The binder covered a surface of the target, a nitroreductase domain-containing protein from the Terrabacteria group, where aromatic side chains on helices lay beside loops rich in arginine. Every binding outcome here was inferred from computed structures, and neither structures nor outcomes were measured.

Target sequence: MDVSQAINNRKSIRTYTGEPVTEAQLKAILKAANEAPVGMGKYDCYQLTVITEKELLKAIDANGAEFFGDPSLHPLYGAPTLILVSGKEEGNVPSANAAMIIHNMALEAVEQGVGQVDIYGAVAGLNQNGDLLARLHLPEGFKPYGGIAVGQTTETYSSREIPAERIAVSYLK

Starting minibinder, 78 residues: GEAAEAAERLLLFIGDSGDDLDDPDAQERARRLARKFVARYGPEAGITEEAVRALYSDDFAEEIREFARALRRFLRRQ

Predicted structure:
């Protein structure tokens, strides 16, 4: 699909079959992440961590539910893959760079026809849990700034009617 | 404080769900968390049960944005 179609069609997918994306789909998604702009070209200040281990995903999900104060929540939505974007604090606005990396992956997931949803809340909860952080085996000085959950879904992407003026525009002429 | 942390976490949950909150299950989870917040911290935050009831209207998207604005006003006073 073209870029404008992917941007229009993208919605957060919160229903997953439990089947992971294919190796080819994951490779395309990770390629999209690698092609994201990173401020000042500081790509070596960032790392992707692809998590498919079921026990770690369950622990991150449960920790996120506790962080939100409701153990019945599933902040990973049952998605079988979580991709974390981690970085150094010196990486020049690392939360902004992580958001660009994540959104590139989201658009590629739409192109691949697989589910995606941005994950910030569970990542915030993860950052307050030193035992879970240690299980990520991140390089020294790195912490996760955000993530994306991906997986096969029965939901489909289609053209969306989106209100035209959600963001105010001001012109200085 | 405890109320400010709860408000920040609720805002983050709303944000994680915000661009596609047309899913009834996501809406009900947001309502449940908002109800729990107001029951425990409503008086301190200046947010009433009327704000929670508004989340059950036909215009959830507008009302959840108003609820988020109220949480942000509370946090600015902290």
């Amino acid at each position: 699909m073209d870029v404008s179609q992917a941007i229009n069609n993208r919605k957060s997918i919160r229903t997953y079959t439990g089947e992971p994306v294919t190796e080819a789909q994951l490779k395309a998604i990770l390629k999209a992440a690698n092609e994201a702009p990173v401020g000042m070209g500081k790509y070596d200040c960032y790392q992707l961590t692809v998590i498919t281990e079921k026990e770690l995903l369950k622990a991150i999900d449960a920790n996120g539910a506790e962080f939100f104060g409701d153990p019945s929540l599933h902040p990973l939505y049952g998605a079988p893959t979580l991709i974390l974007v981690s970085g150094k604090e010196e990486g020049n606005v690392p939360s902004a760079n992580a958001a660009m990396i994540i959104h590139n992956m989201a658009l590629e997931a739409v192109e691949q026809g697989v589910g995606q949803v941005d994950i910030y809340g569970a990542v915030a909860g993860l950052n307050q849990n030193g035992d879970l952080l240690a299980r990520l085996h991140l390089p020294e000085g790195f912490k996760p700034y955000g993530g994306i959950a991906v997986g096969q879904t029965t939901e489909t992407y289609s053209s969306r009617e989106i209100p035209a003026e959600r963001i105010a525009v001001s012109y200085l002429k | 404080g405890e109320a400010a942390e709860a408000a920040e976490r609720l805002l983050l949950f709303i944000g994680d769900s915000g661009d596609d909150l047309d899913d009834p299950d996501a809406q009900e989870r947001a309502r449940r968390l908002a109800r729990k917040f107001v029951a425990r911290y409503g008086p301190e935050a200046g947010i009433t049960e009327e704000a929670v009831r508004a989340l059950y209207s036909d215009d959830f998207a507008e009302e959840i944005r108003e609820f988020a604005r109220a949480l942000r006003r509370f946090l600015r006073r902290q």

On binder helix 1, R9, L12 and F13 lay against target F67 and F68, while D16 reached target R14, Y120 and G121. In the following loop, D19 and D20 faced target R10, K11, S12 and R160. On helix 2, R29 and L33 rested on target L73, and R32 and K36 paired with target D70. Each mutant carried swaps in the binder and was compared with the template, the best design so far, initially this starting sequence.

The D16V+K36T mutant's predicted affinity was about maintained. V16 still touched target Y120 but lacked the hydrogen bonds D16 had made to R14, Y120 and G121, and T36 gave up the salt bridge to target D70. Those polar contacts therefore seemed dispensable in this setting. The template stayed unchanged.

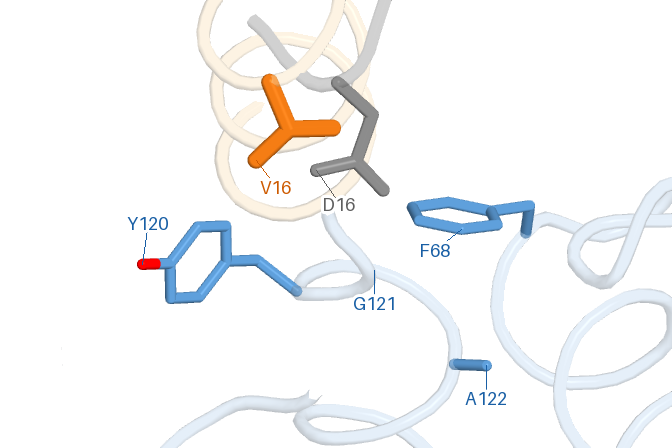
D16V beside target F68, Y120, G121 and A122, with the old side chain gray, the new one orange and target residues blue. These views use one predicted model apiece and draw its polar contacts as dashes; the discussion ignores those that don't recur across predictions.

With S17H+D19E+R32K, the binder was expected to bind much as before. H17 met target R14 and hydrogen-bonded to Y77, the longer E19 added a bond to the target S12 backbone, and K32 kept target D70 but lost S72. Losses elsewhere, including the salt bridge from binder D20 to target R160, may have offset the gains. These swaps were not kept.

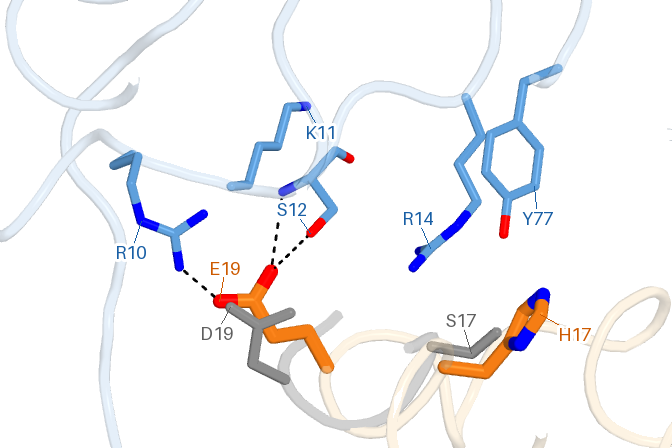
D19E and S17H with target R10, K11, S12, R14 and Y77.

Engineered into the template, R9Y loosened predicted binding. Arginine had lain along target F67 while hydrogen-bonding to its backbone and to Q128. The mutant could not be placed reliably, but a rigid tyrosine ring was plausibly a poor substitute for a flexible chain ending in several hydrogen-bond donors.

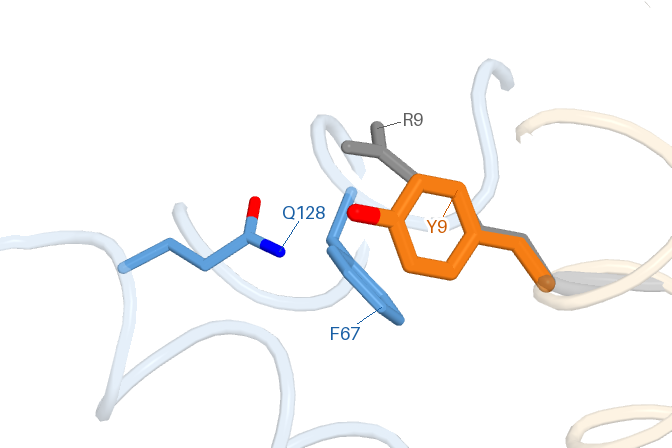
R9Y laid onto the template's pose, near target F67 and Q128.

Had F13I been adopted, the target would have been held more weakly, by prediction. Binder F13 had rested against target F68, and no dependable arrangement emerged for I13. The smaller, branched side chain probably could not replace the broad face of an aromatic ring.

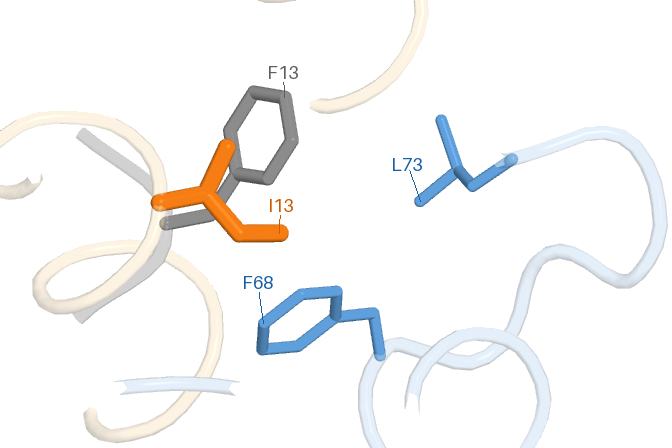
F13I beside target F68 and L73.

The F13M+D16P mutant, modelled with the target, appeared a weaker binder, and its placement was uncertain. It removed both the ring that met target F68 and the aspartate that bonded to the target Y120 and G121 backbone. Proline may also have distorted helix 1, though neither swap was isolated.

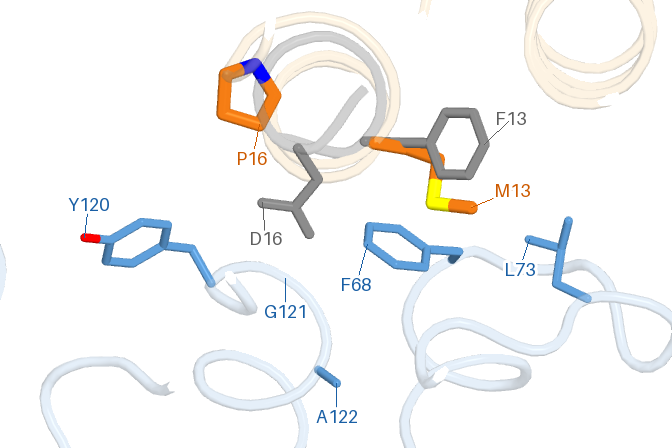
D16P and F13M laid onto the template's pose, with target F68, L73, Y120, G121 and A122.

When A26E was introduced, the predicted complex was far tighter. Alanine at this helix 2 position had made no lasting contact. Glutamate lay against target R14 and Y77, forming a salt bridge with the first and a hydrogen bond with the second. Its length and charge apparently suited a polar site beyond alanine's reach. This mutant became the template.

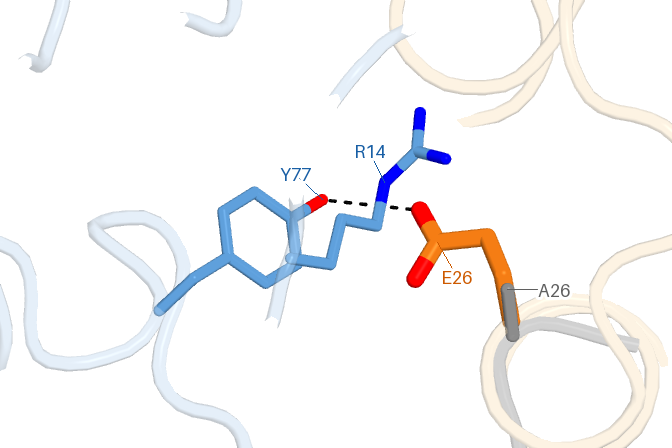
A26E with target R14 and Y77.

The D19Q+D23W mutant's computed affinity decreased sharply. In the template's loop, D19 had engaged target R10, S12 and R160, and D23 had paired with target R14. No trustworthy complex emerged, but removing acids opposite so many arginines was a likely cost, as was perhaps the bulk of tryptophan.

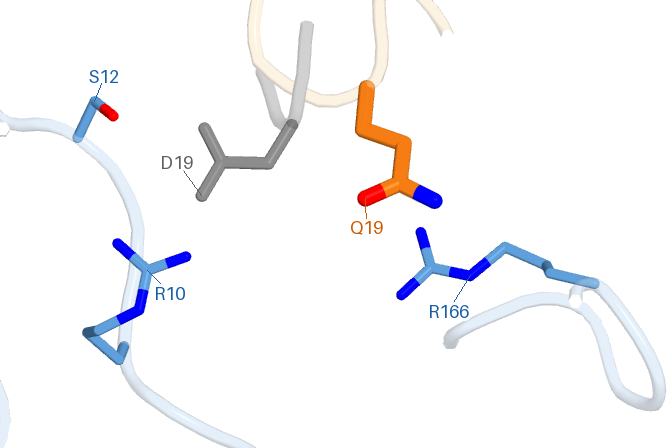
D19Q laid onto the template's pose, near target R10, S12 and R166.

With E26Q+I64L, the binder was expected to bind more avidly. Q26 lost the salt bridge but still touched target R14 and hydrogen-bonded to Y77, and binder R29 gained contact with that tyrosine. Position 64, on helix 4, had no persistent target contact before or after. The contacts did not clearly explain the gain, though they suggested that a charge at position 26 was not essential. Both swaps entered the template.

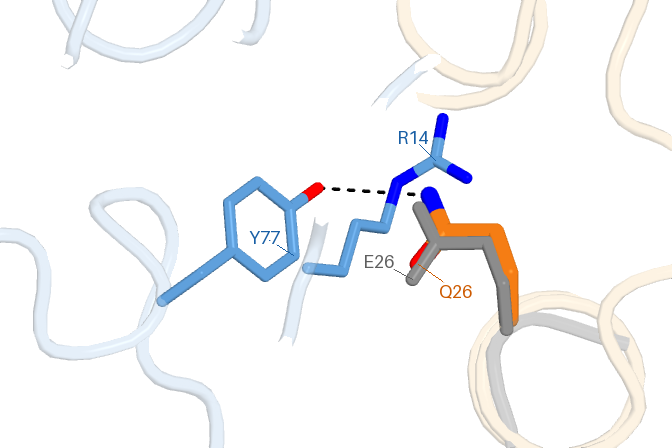
E26Q beside target R14 and Y77.

Built into the template, R9Y+L12F greatly loosened predicted binding. Binder R9 and L12 had both leaned on target F67, with R9 also bonding to Q128, and the mutant's position could not be settled. The result agreed with R9Y alone, while any crowding from the added ring at position 12 remained conjecture.

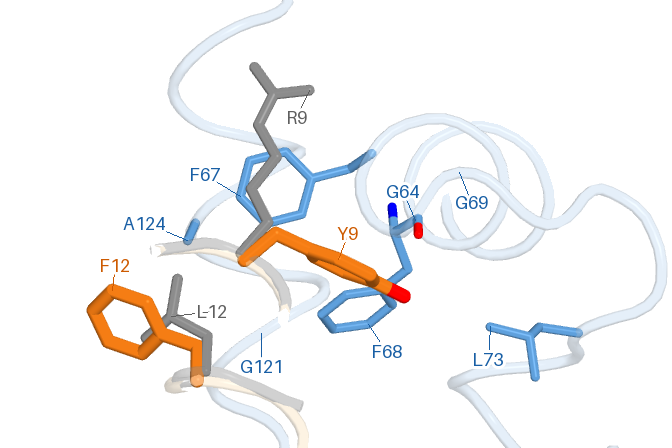
R9Y and L12F laid onto the template's pose, with target G64, F67, F68, G69, L73, G121 and A124.

Adopting R9T+D16W+K36Y would have left a far weaker hold on the target, as computed. The replaced residues had bonded to target F67 and Q128, to R14 and G121, and to G69 and D70, respectively. Threonine was probably too short to stand in for R9, but without a reliable structure the loss could not be apportioned.

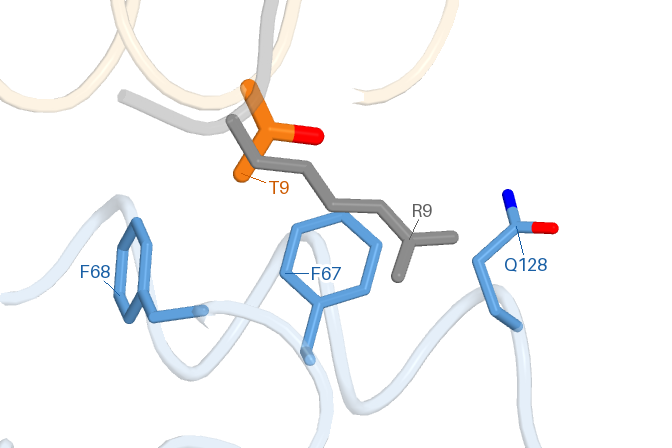
R9T near target F67, F68 and Q128.

Modelled in complex, D19E+K36N seemed a weaker binder. E19 kept the salt bridge to target R10 and added hydrogen bonds to S12, but N36 no longer reached target G69 or D70, and binder Q26 lost its bond to target Y77. The losses may have outweighed the gains, although D19E and removal of K36 had each been tolerated in other combinations.

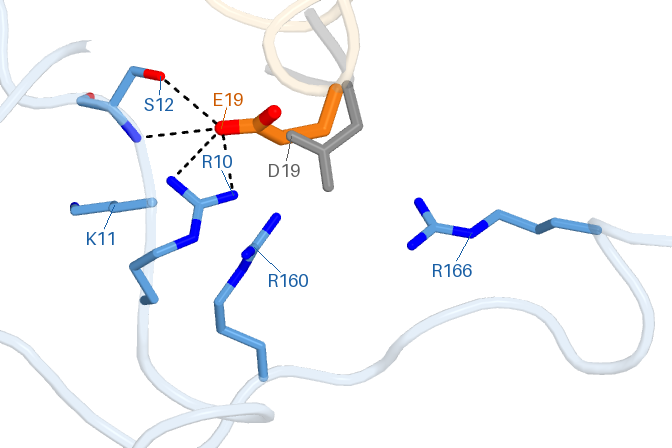
D19E among target R10, K11, S12, R160 and R166.

When D20P+R32S+L33Y was introduced, the computed complex was far weaker, and the binder shifted on the target. Binder D20 had engaged target K11, S12 and R160, whereas proline only grazed R14 and R160. S32 let go of target D70 and S72, and Y33 met target D70 where leucine had met L73. Losing charged anchors in both the loop and helix 2 plausibly unseated the binder.

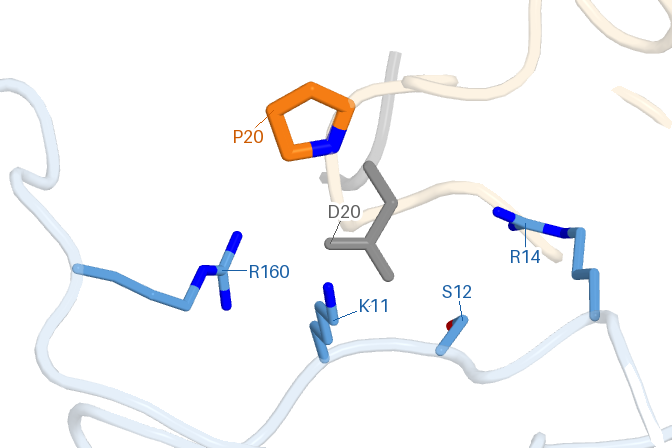
D20P with target K11, S12, R14 and R160.

Predicted affinity fell steeply for the R9K+S17Y+R29M mutant. K9 stayed against target F67 but made neither the bond to its backbone nor the one to Q128. Y17, like serine, only brushed target R14, and M29 kept target L73 while losing Y77. Positive charge alone seemed insufficient at position 9, though the other swaps may have contributed.

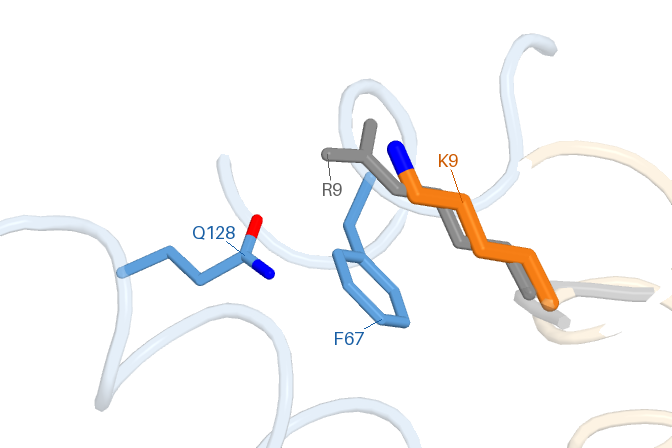
R9K beside target F67 and Q128.

With S17L+Q26E+R29K, more avid binding was predicted. L17 hydrogen-bonded to target R14 through its backbone, E26 lay against R14 without bonding to Y77, and K29 kept only target L73. The binder's loop changed partners: D19 moved from target R10 to R160, and D20 replaced D23 in pairing with target R14. This rearrangement may have helped, but no single swap could be credited. All three entered the template.

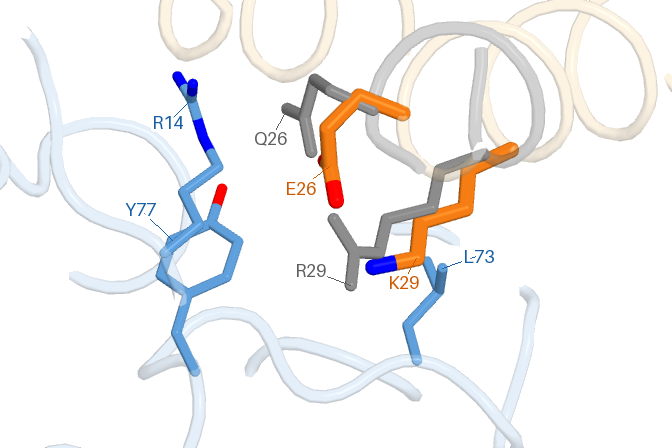
Q26E and R29K with target R14, L73 and Y77.

Placed in the template, D20L+E26D+K29E loosened computed binding severely, leaving no credible placement. Leucine could not supply the side-chain bonds D20 had made to target S12 and R14. The acid that had touched target R14 was also shortened, and the charge beside target L73 reversed, so any of the swaps might have contributed.

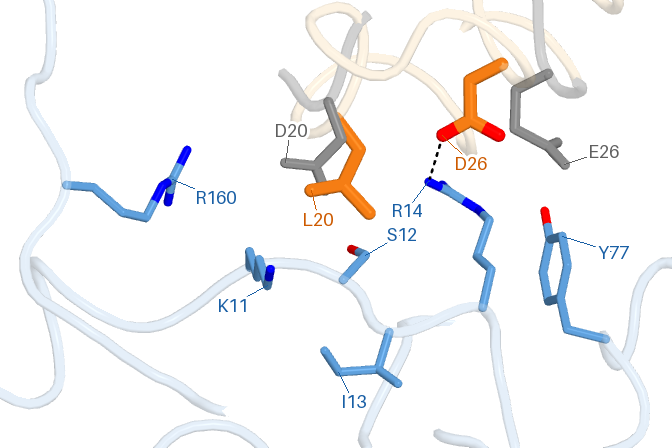
D20L and E26D with target K11, S12, I13, R14, Y77 and R160.

Had R9M been adopted, the predicted hold on the target would have been far weaker. Methionine still lay on target F67 but lost the hydrogen bonds to its backbone and to Q128. Because this swap stood alone, it pointed to arginine's guanidinium tip as the important feature.

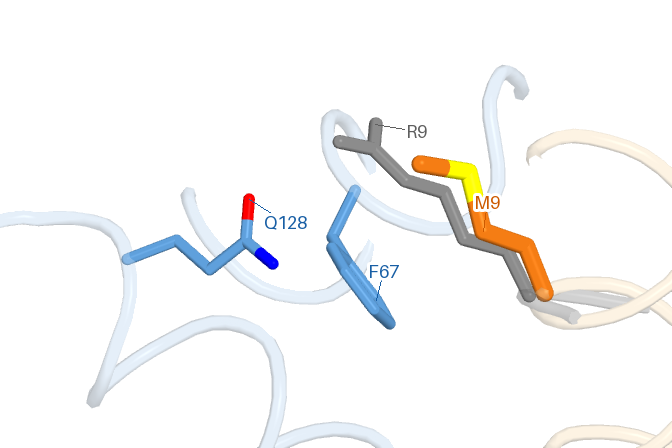
R9M near target F67 and Q128.

The best design overall carried S17L+A26E+R29K+I64L relative to the start. It was predicted to bind far better, with a confidently modelled interface.

Its sequence: GEAAEAAERLLLFIGDLGDDLDDPDEQEKARRLARKFVARYGPEAGITEEAVRALYSDDFAEELREFARALRRFLRRQ

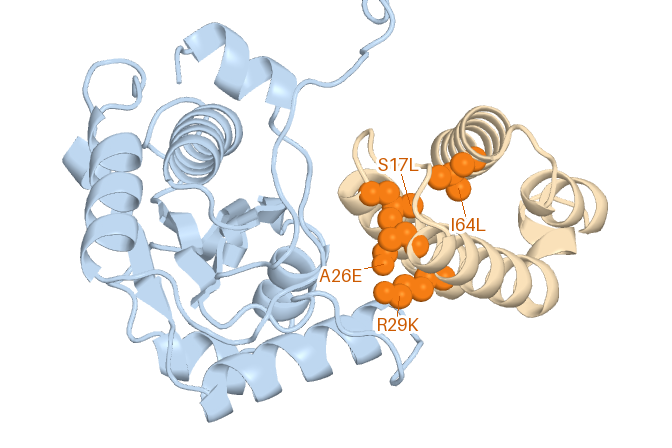
The whole final complex, target pale blue and binder pale orange, with side chains that differ from the start as orange spheres.

The predictions favored arginine at binder position 9, lying on target F67 and bonding to its backbone and Q128, and phenylalanine at 13 against target F68 and L73, with L12 alongside. They favored glutamate or glutamine at 26, long enough to reach target R14, and an acidic binder loop at 19, 20 and 23 facing the target's arginines, although the loop evidence came from combined swaps. L17, K29 and L64 likewise had support only in combination. Binder R32 and K36 paired with target D70 in the best design, but K36 and D16 had once been replaced together without apparent cost. The clearest things to avoid were replacing R9, even with a similarly long side chain, and trading the F13 ring for an aliphatic group. Mutants that put neutral residues in place of the loop's acids, or proline at 16 or 20, were also disfavored.